Side-chain swaps in a minibinder against a bacterial ATP-binding protein

The target is a bacterial ATP-binding protein, or possibly one domain of it: MSEAGKLYFLCGKMAAGKSTLARELAQRGAAILLVQDEWLEHLFPDDIVDVPAFAKFSARLRAALTDHICTLLSRGTSVVLDFPGNTRTQRAWFRELLKRAKADHELHFIDAPDELCKAQLRDRSRHLAVGTPWTTDAEFDAITKFFQPPTADEGFNVIRCQRAQGAGDDRREGSATRPIQNTDEPV

The starting minibinder is: MSREKYMKIFRKEFEELFKVIKKLDKDSDDSDDSDDSDESDKEFIKLYVEVFLNFLPVFVAKN

Modelled complex:
Amino acid sequence: MSEAGKLYFLCGKMAAGKSTLARELAQRGAAILLVQDEWLEHLFPDDIVDVPAFAKFSARLRAALTDHICTLLSRGTSVVLDFPGNTRTQRAWFRELLKRAKADHELHFIDAPDELCKAQLRDRSRHLAVGTPWTTDAEFDAITKFFQPPTADEGFNVIRCQRAQGAGDDRREGSATRPIQNTDEPV
Amino acid sequence: MSREKYMKIFRKEFEELFKVIKKLDKDSDDSDDSDDSDESDKEFIKLYVEVFLNFLPVFVAKN
């Protein structure tokens, strides 16, 4: 048990900061960071043309990586998964990995208020070129109704990363919403 | 596939998901003979929500 690597995975609403935290965890834990979207872009650059294709190829990716991740963990290498973890079904794959590798874990739950997440989405969209898609408050609300925070019966070791509004500068005026460079084109 | 391409492709599907979610919120008042339609819409929502709760387009930000 103490010789195996540790598996890190995340849960949090849109714009809560999951990818940033995943990179920080990988650095702190000397862990290998795996990012689903980067793998899909490299493996299937022309195949993901709709949501059903995305679901199909992401499932293939997870199936292909399962044995490899378990081997990494068994040999003492820690892994951070920047993979979907916002529903019980999505977290079931993490449970399978832990069972097979008999690895220790942390589920990092970024517990941010909806209004903070919306403010971060709005701030990001201010600098997008006209016509670039972004998520409105109403769209955020509609989707977030389906968010499934971790529950105790799932048995995860949950590390709650609470984001509090205004207190202690967690949501500092003018800096809680990081300005995005005002360019017409992403790099 | 570039990040901008993903945003464009999945934005339309996200808009369709949003319409279906709103339809089901309204259809609960008049559940005439749409039980099969409701189950088809629920399966659509289940698939698409699993993707969009975590998908790149909702985390688009400049580097």
């Amino acid at each position: 048990m103490s010789e195996a690597g540790k598996l890190y995975f995340l849960c949090g609403k849109m714009a809560a900061g999951k990818s940033t935290l995943a990179r920080e965890l990988a650095q702190r834990g000397a862990a290998i960071l795996l990012v689903q979207d980067e793998w899909l872009e490299h493996l299937f650059p022309d195949d993901i043309v709709d949501v059903p294709a995305f679901a199909k190829f992401s499932a293939r990716l997870r199936a292909a990586l399962t044995d490899h991740i378990c081997t990494l963990l068994s040999r003492g290498t820690s892994v951070v998964l920047d993979f979907p973890g916002n529903t019980r079904t999505q977290r079931a794959w993490f449970r399978e990995l832990l069972k097979r590798a008999k690895a220790d874990h942390e589920l990092h739950f970024i517990d941010a208020p909806d209004e903070l997440c919306k403010a971060q989405l709005r701030d990001r969209s201010r600098h997008l070129a006209v016509g670039t898609p972004w998520t409105t408050d109403a769209e955020f609300d509609a989707i977030t109704k389906f968010f499934q925070p971790p529950t105790a019966d799932e048995g995860f070791n949950v590390i709650r990363c609470q984001r509090a509004q205004g207190a202690g500068d967690d949501r500092r005026e003018g800096s809680a919403t990081r300005p995005i460079q005002n360019t017409d084109e992403p790099v | 596939m570039s990040r901008e391409k993903y945003m464009k492709i999945f934005r339309k599907e996200f808009e369709e998901l949003f319409k279906v979610i709103k339809k089901l919120d309204k259809d609960s008042d008049d559940s005439d003979d749409s039980d099969d339609s409701d189950e088809s819409d629920k399966e659509f929502i289940k698939l698409y929500v699993e993707v969009f709760l975590n998908f790149l387009p909702v985390f688009v930000a400049k580097n």

All structures and binding effects here are computational predictions, not experimental measurements.

V60Y, in the binder's third helix, makes predicted binding about the same. The valine only grazes target R124, and the larger tyrosine brushes both R124 and L128. Binder L56 also picks up target A15, but such light contacts apparently add little. The starting design remains the incumbent, the best design so far and the base for the next mutant.

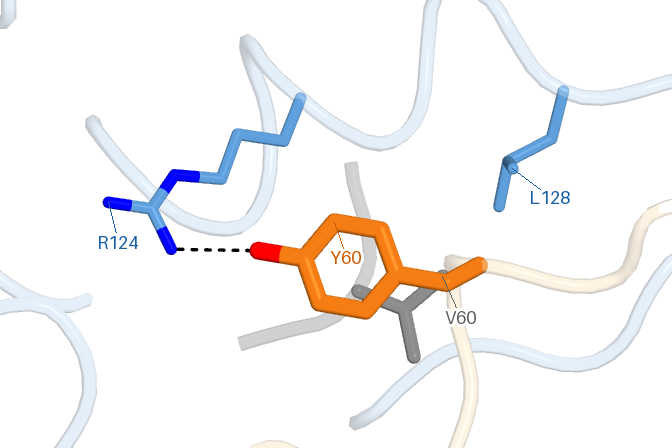
V60Y near target R124 and L128, with the old binder laid onto the new pose, the old side chain gray, the new one orange and target residues blue. Throughout, dashed lines are the polar contacts of just the one model drawn; some don't hold up in repeat predictions, and the text doesn't count them.

Next to the incumbent, the F55Q mutant is predicted to bind far worse. F55, in the loop after the binder's second helix, rests against target F54. With glutamine there, no reliable bound arrangement emerges. A flexible, polar amide is probably a poor substitute for the phenyl ring in this aromatic pairing.

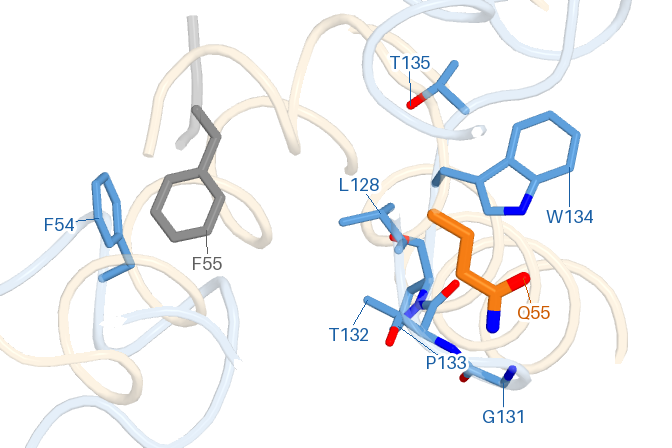
F55Q laid onto the earlier design's pose, with target F54 and residues around P133 and W134.

Y6K is a predicted gain for binding. The tyrosine, in the binder's first helix, lies against target I48, whereas the lysine forms a salt bridge with target E41. Pairing opposite charges may be worth more here than the nonpolar contact it replaces. Elsewhere, the backbone of binder M1 hydrogen-bonds to target D46 and binder L47 meets target V51, so the benefit need not all be local. This mutant becomes the incumbent.

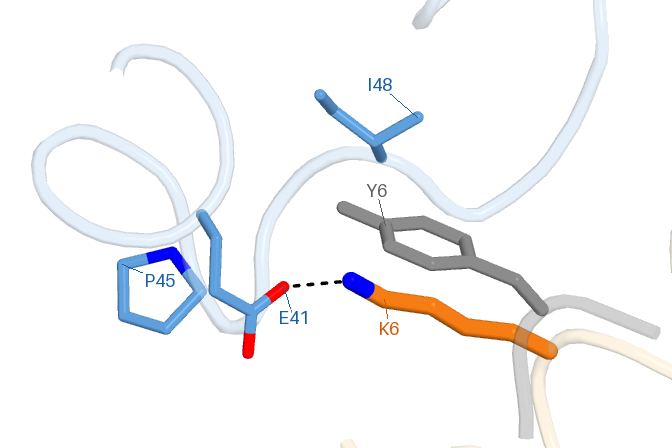
Y6K with target E41, P45 and I48.

E50L + L53I makes predicted binding far weaker. In the incumbent's second helix, E50 hydrogen-bonds to target T87 and Q90, while L53 nestles among target I143, F146 and F147 and makes a backbone hydrogen bond to N86. The mutant cannot be placed on the target with confidence. Leucine's side chain cannot hydrogen-bond, and isoleucine branches closer to the backbone than leucine, which may spoil the fit at 53. Either swap could be responsible.

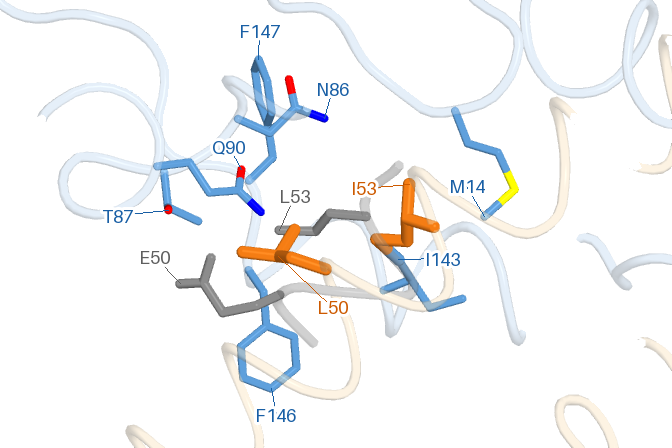
E50L + L53I with target N86, T87, Q90, I143, F146 and F147.

Compared with the incumbent, E13L + F55Y is expected to bind far worse. Binder E13, in the first helix, touches target D50 and V51 and hydrogen-bonds to the V51 backbone. Binder F55 contacts target D37 and F54. The mutant yields no trustworthy complex. Leucine cannot keep that hydrogen bond and tyrosine adds a hydroxyl that needs room, but their effects cannot be separated.

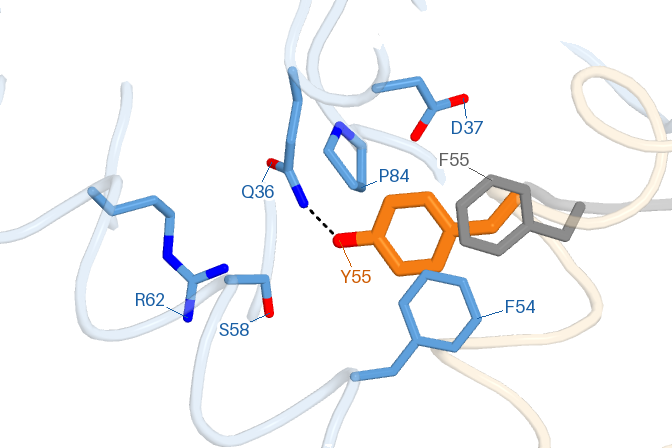
The F55Y swap of E13L + F55Y, with target D37, F54 and nearby residues.

E13R is a large predicted loss for binding. Binder E13 sits close to the like charge of target D50, so a positive residue might seem a natural partner, yet the mutant finds no dependable binding position. The glutamate's hydrogen bond to the target V51 backbone may matter more than the repulsion. A carboxylate can accept a hydrogen bond from a backbone NH, which neither an arginine nor a leucine side chain can do.

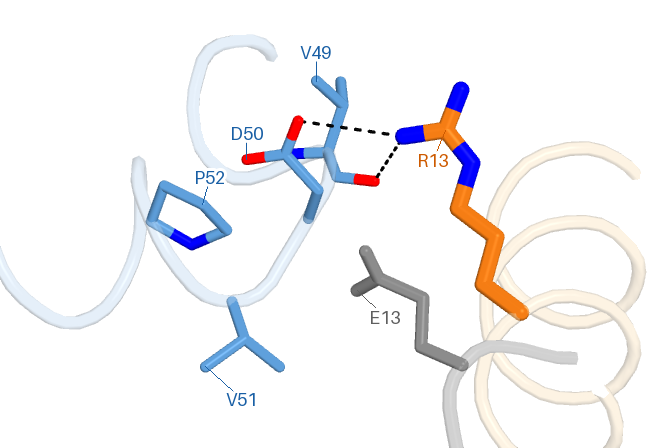
E13R with target V49, D50, V51 and P52.

I9V + L47F makes predicted binding stronger. In the binder's first helix, I9 only skims target V49 and D50, while the smaller valine settles against D50. In the second helix, L47 touches target V51 and P52, and phenylalanine keeps both while extending to A55. Binder F10 also gains target V49, and M1 loses its hydrogen bond to D46. A broad ring plausibly covers the nonpolar patch better, though neither swap is tested alone. Both enter the incumbent.

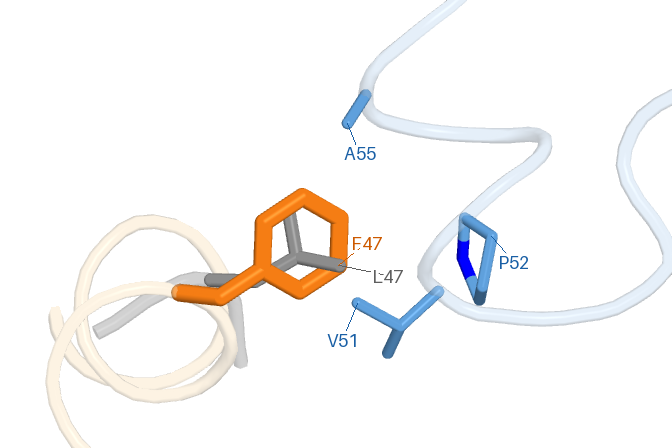
The L47F swap of I9V + L47F, with target V51, P52 and A55.

Against this incumbent, the F52L mutant is predicted to bind far worse. F52, in the binder's second helix, touches both target V51 and I143, which belong to different helices. Leucine gives no convincing complex. It is still hydrophobic, so the position probably needs the ring's reach or flat shape as well.

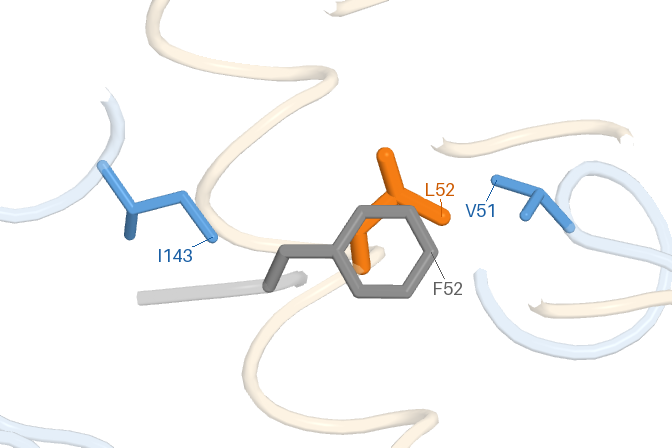
F52L with target V51 and I143.

V49T is roughly binding-neutral in the prediction. Binder V49, in the second helix, leans on target F146. Threonine, similar in shape but with a hydroxyl replacing a methyl, keeps that contact, although the binder shifts on the target. The incumbent keeps its valine.

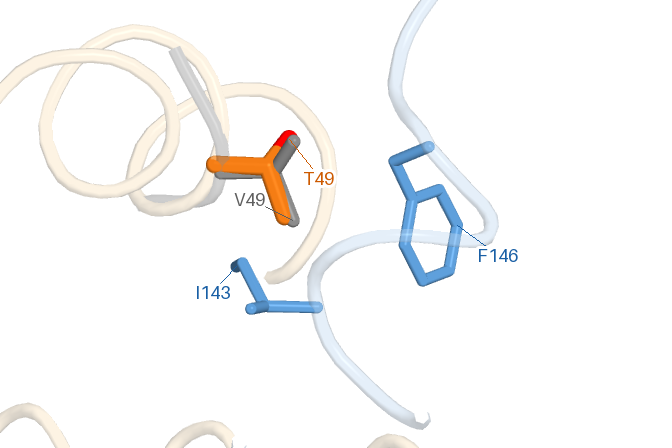
V49T with target I143 and F146.

E4K + R11K makes predicted binding far weaker. Both lie in the binder's first helix, where position 4 has no persistent contact with the target before or after. R11 forms a salt bridge with target E139 and a hydrogen bond to the W134 backbone, whereas lysine merely rests on P133. The binder moves, and its N54 loses a hydrogen bond to target Q90. Arginine's broad guanidinium can serve several partners at once, making R11K the likelier cause, but E4K is not ruled out.

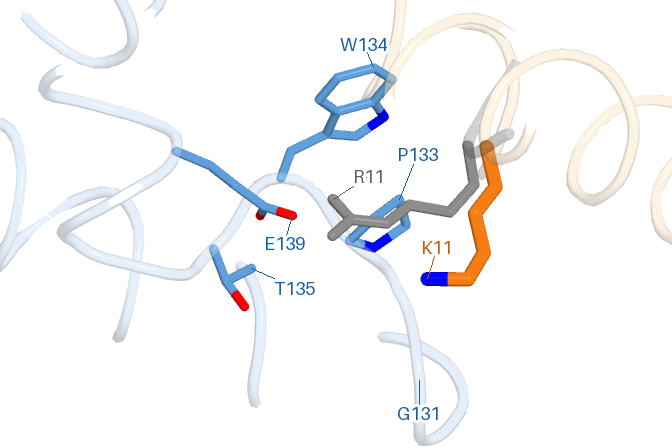
The R11K swap of E4K + R11K, with target P133, W134, T135 and E139.

Next to the incumbent, the L56D mutant is predicted to bind better. The leucine, in the loop between the binder's second and third helices, makes no lasting contact here. Aspartate lies against target M14 and L121. These are nonpolar partners for a charged group, so the contacts do not readily explain the gain. D56 is carried forward.

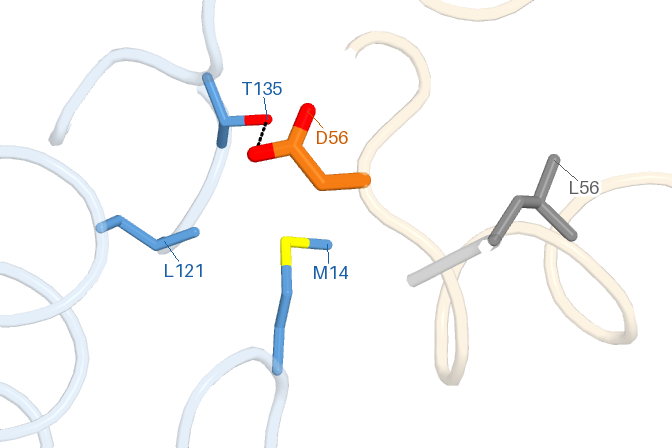
L56D with target M14, L121 and T135, the old binder laid onto the new pose.

N54S is a predicted loss for binding. N54, at the end of the binder's second helix, touches target P84 and N86 and hydrogen-bonds to Q90. Serine keeps only P84, presumably because it is too short to reach the others. The binder shifts, and a new salt bridge from its K6 to target D37 evidently does not compensate.

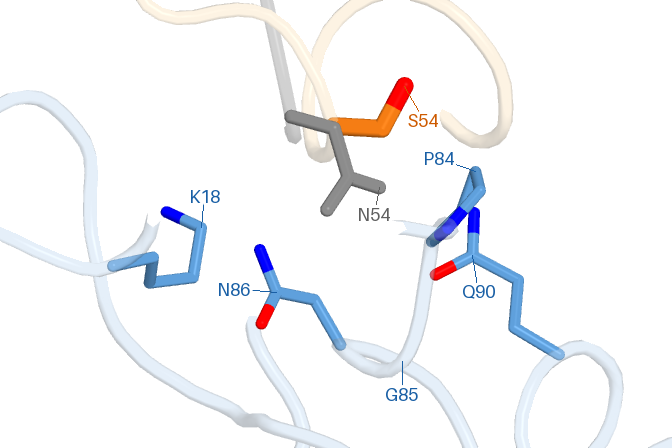
N54S with target K18, P84, G85, N86 and Q90.

V49T, now made on the incumbent carrying D56, makes predicted binding far weaker. Binder V49 here contacts target I143 as well as F146, and the threonine mutant has no credible bound arrangement. The same swap was tolerated earlier. Perhaps the valine is now more enclosed by nonpolar groups, making a hydroxyl costlier, so a result on one background need not transfer to another.

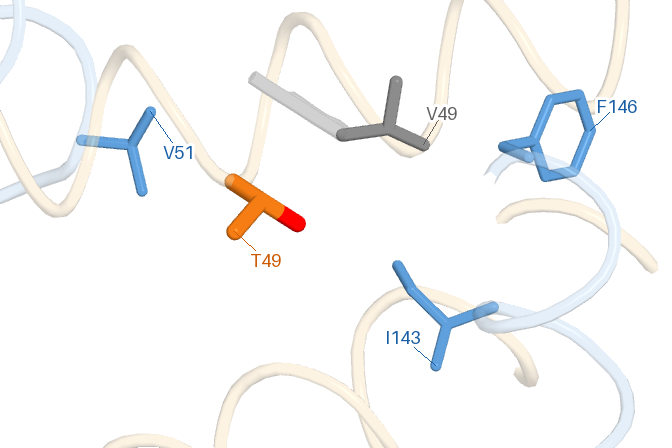
V49T laid onto the earlier design's pose, with target V51, I143 and F146.

Relative to the incumbent, V49T + A61E is expected to bind far worse. Binder T49 holds on to target F146 but loses I143. Position 61, in the third helix, forms no stable contact as alanine or glutamate. Binder R11 and F14 gain contact with target W134, and F14 with I143, without making up the deficit. Since V49T alone does as badly on this background, A61E need not be blamed, but it offers no rescue.

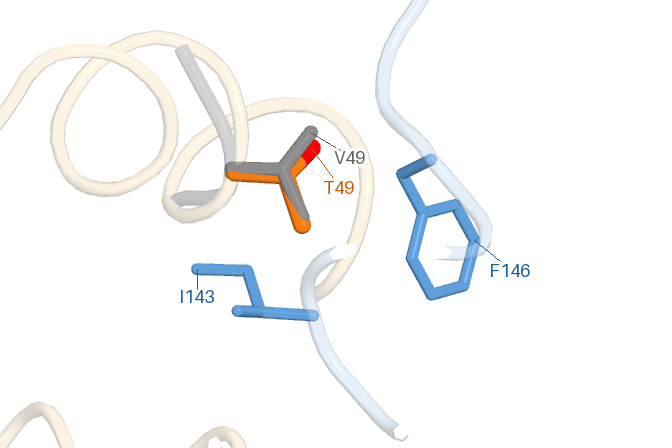
The V49T swap of V49T + A61E, with target I143 and F146.

F59V is about binding-neutral in the prediction. F59, in the binder's third helix, lies against target R124, while valine makes only glancing contact with R124 and D37. The ring apparently contributes little, and the incumbent is unchanged.

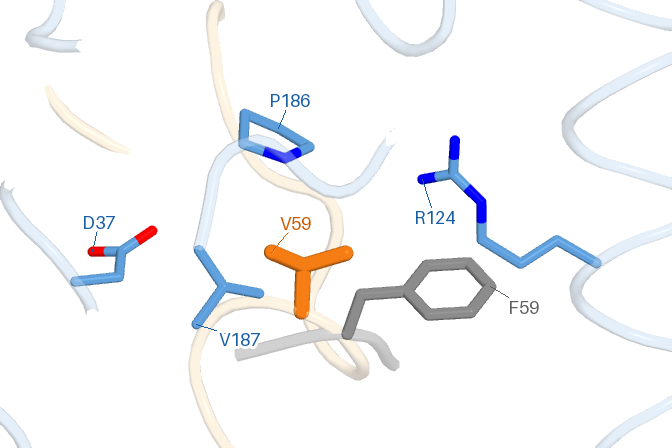
F59V with target D37, R124, P186 and V187.

The best design overall carries Y6K + I9V + L47F + L56D. It is predicted to bind far better than the start, with a confidently modelled interface, although K6 no longer shows its salt bridge to target E41. Its sequence is: MSREKKMKVFRKEFEELFKVIKKLDKDSDDSDDSDDSDESDKEFIKFYVEVFLNFDPVFVAKN

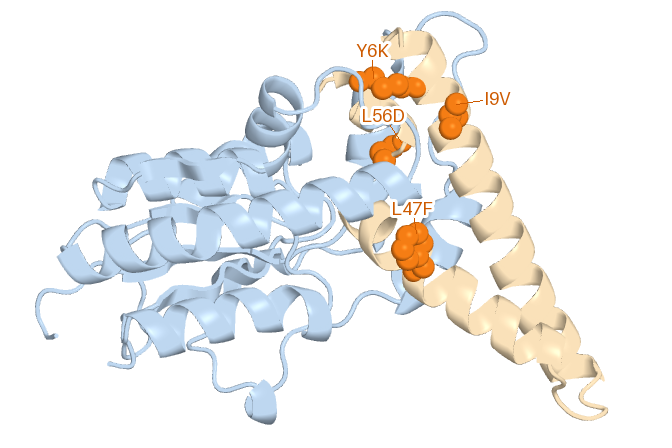
The whole final complex, with the target pale blue, the binder pale orange and side chains that differ from the start as orange spheres.

The predictions favor a binder that covers the target's nonpolar patches with closely fitting side chains. Phenylalanine suits binder position 52 against target V51, position 55 against F54 and, on evidence from a paired swap, position 47 against V51, P52 and A55. Around target I143, F146 and F147, they favor keeping binder V49 and L53, the latter tested only alongside E50L.

Among polar residues, they favor glutamate at binder position 13 for the target V51 backbone and asparagine at 54 for Q90. With less direct evidence, they support R11 for target E139 and E50 for T87 and Q90. Lysine at 6 and aspartate at 56 are preferred to the original residues for less certain reasons, while 59 and 60 seem tolerant.

The changes to avoid are removing the rings at 52 or 55, putting threonine at 49 once D56 is present, shortening N54, and giving up E13's hydrogen bond to relieve an apparent charge clash.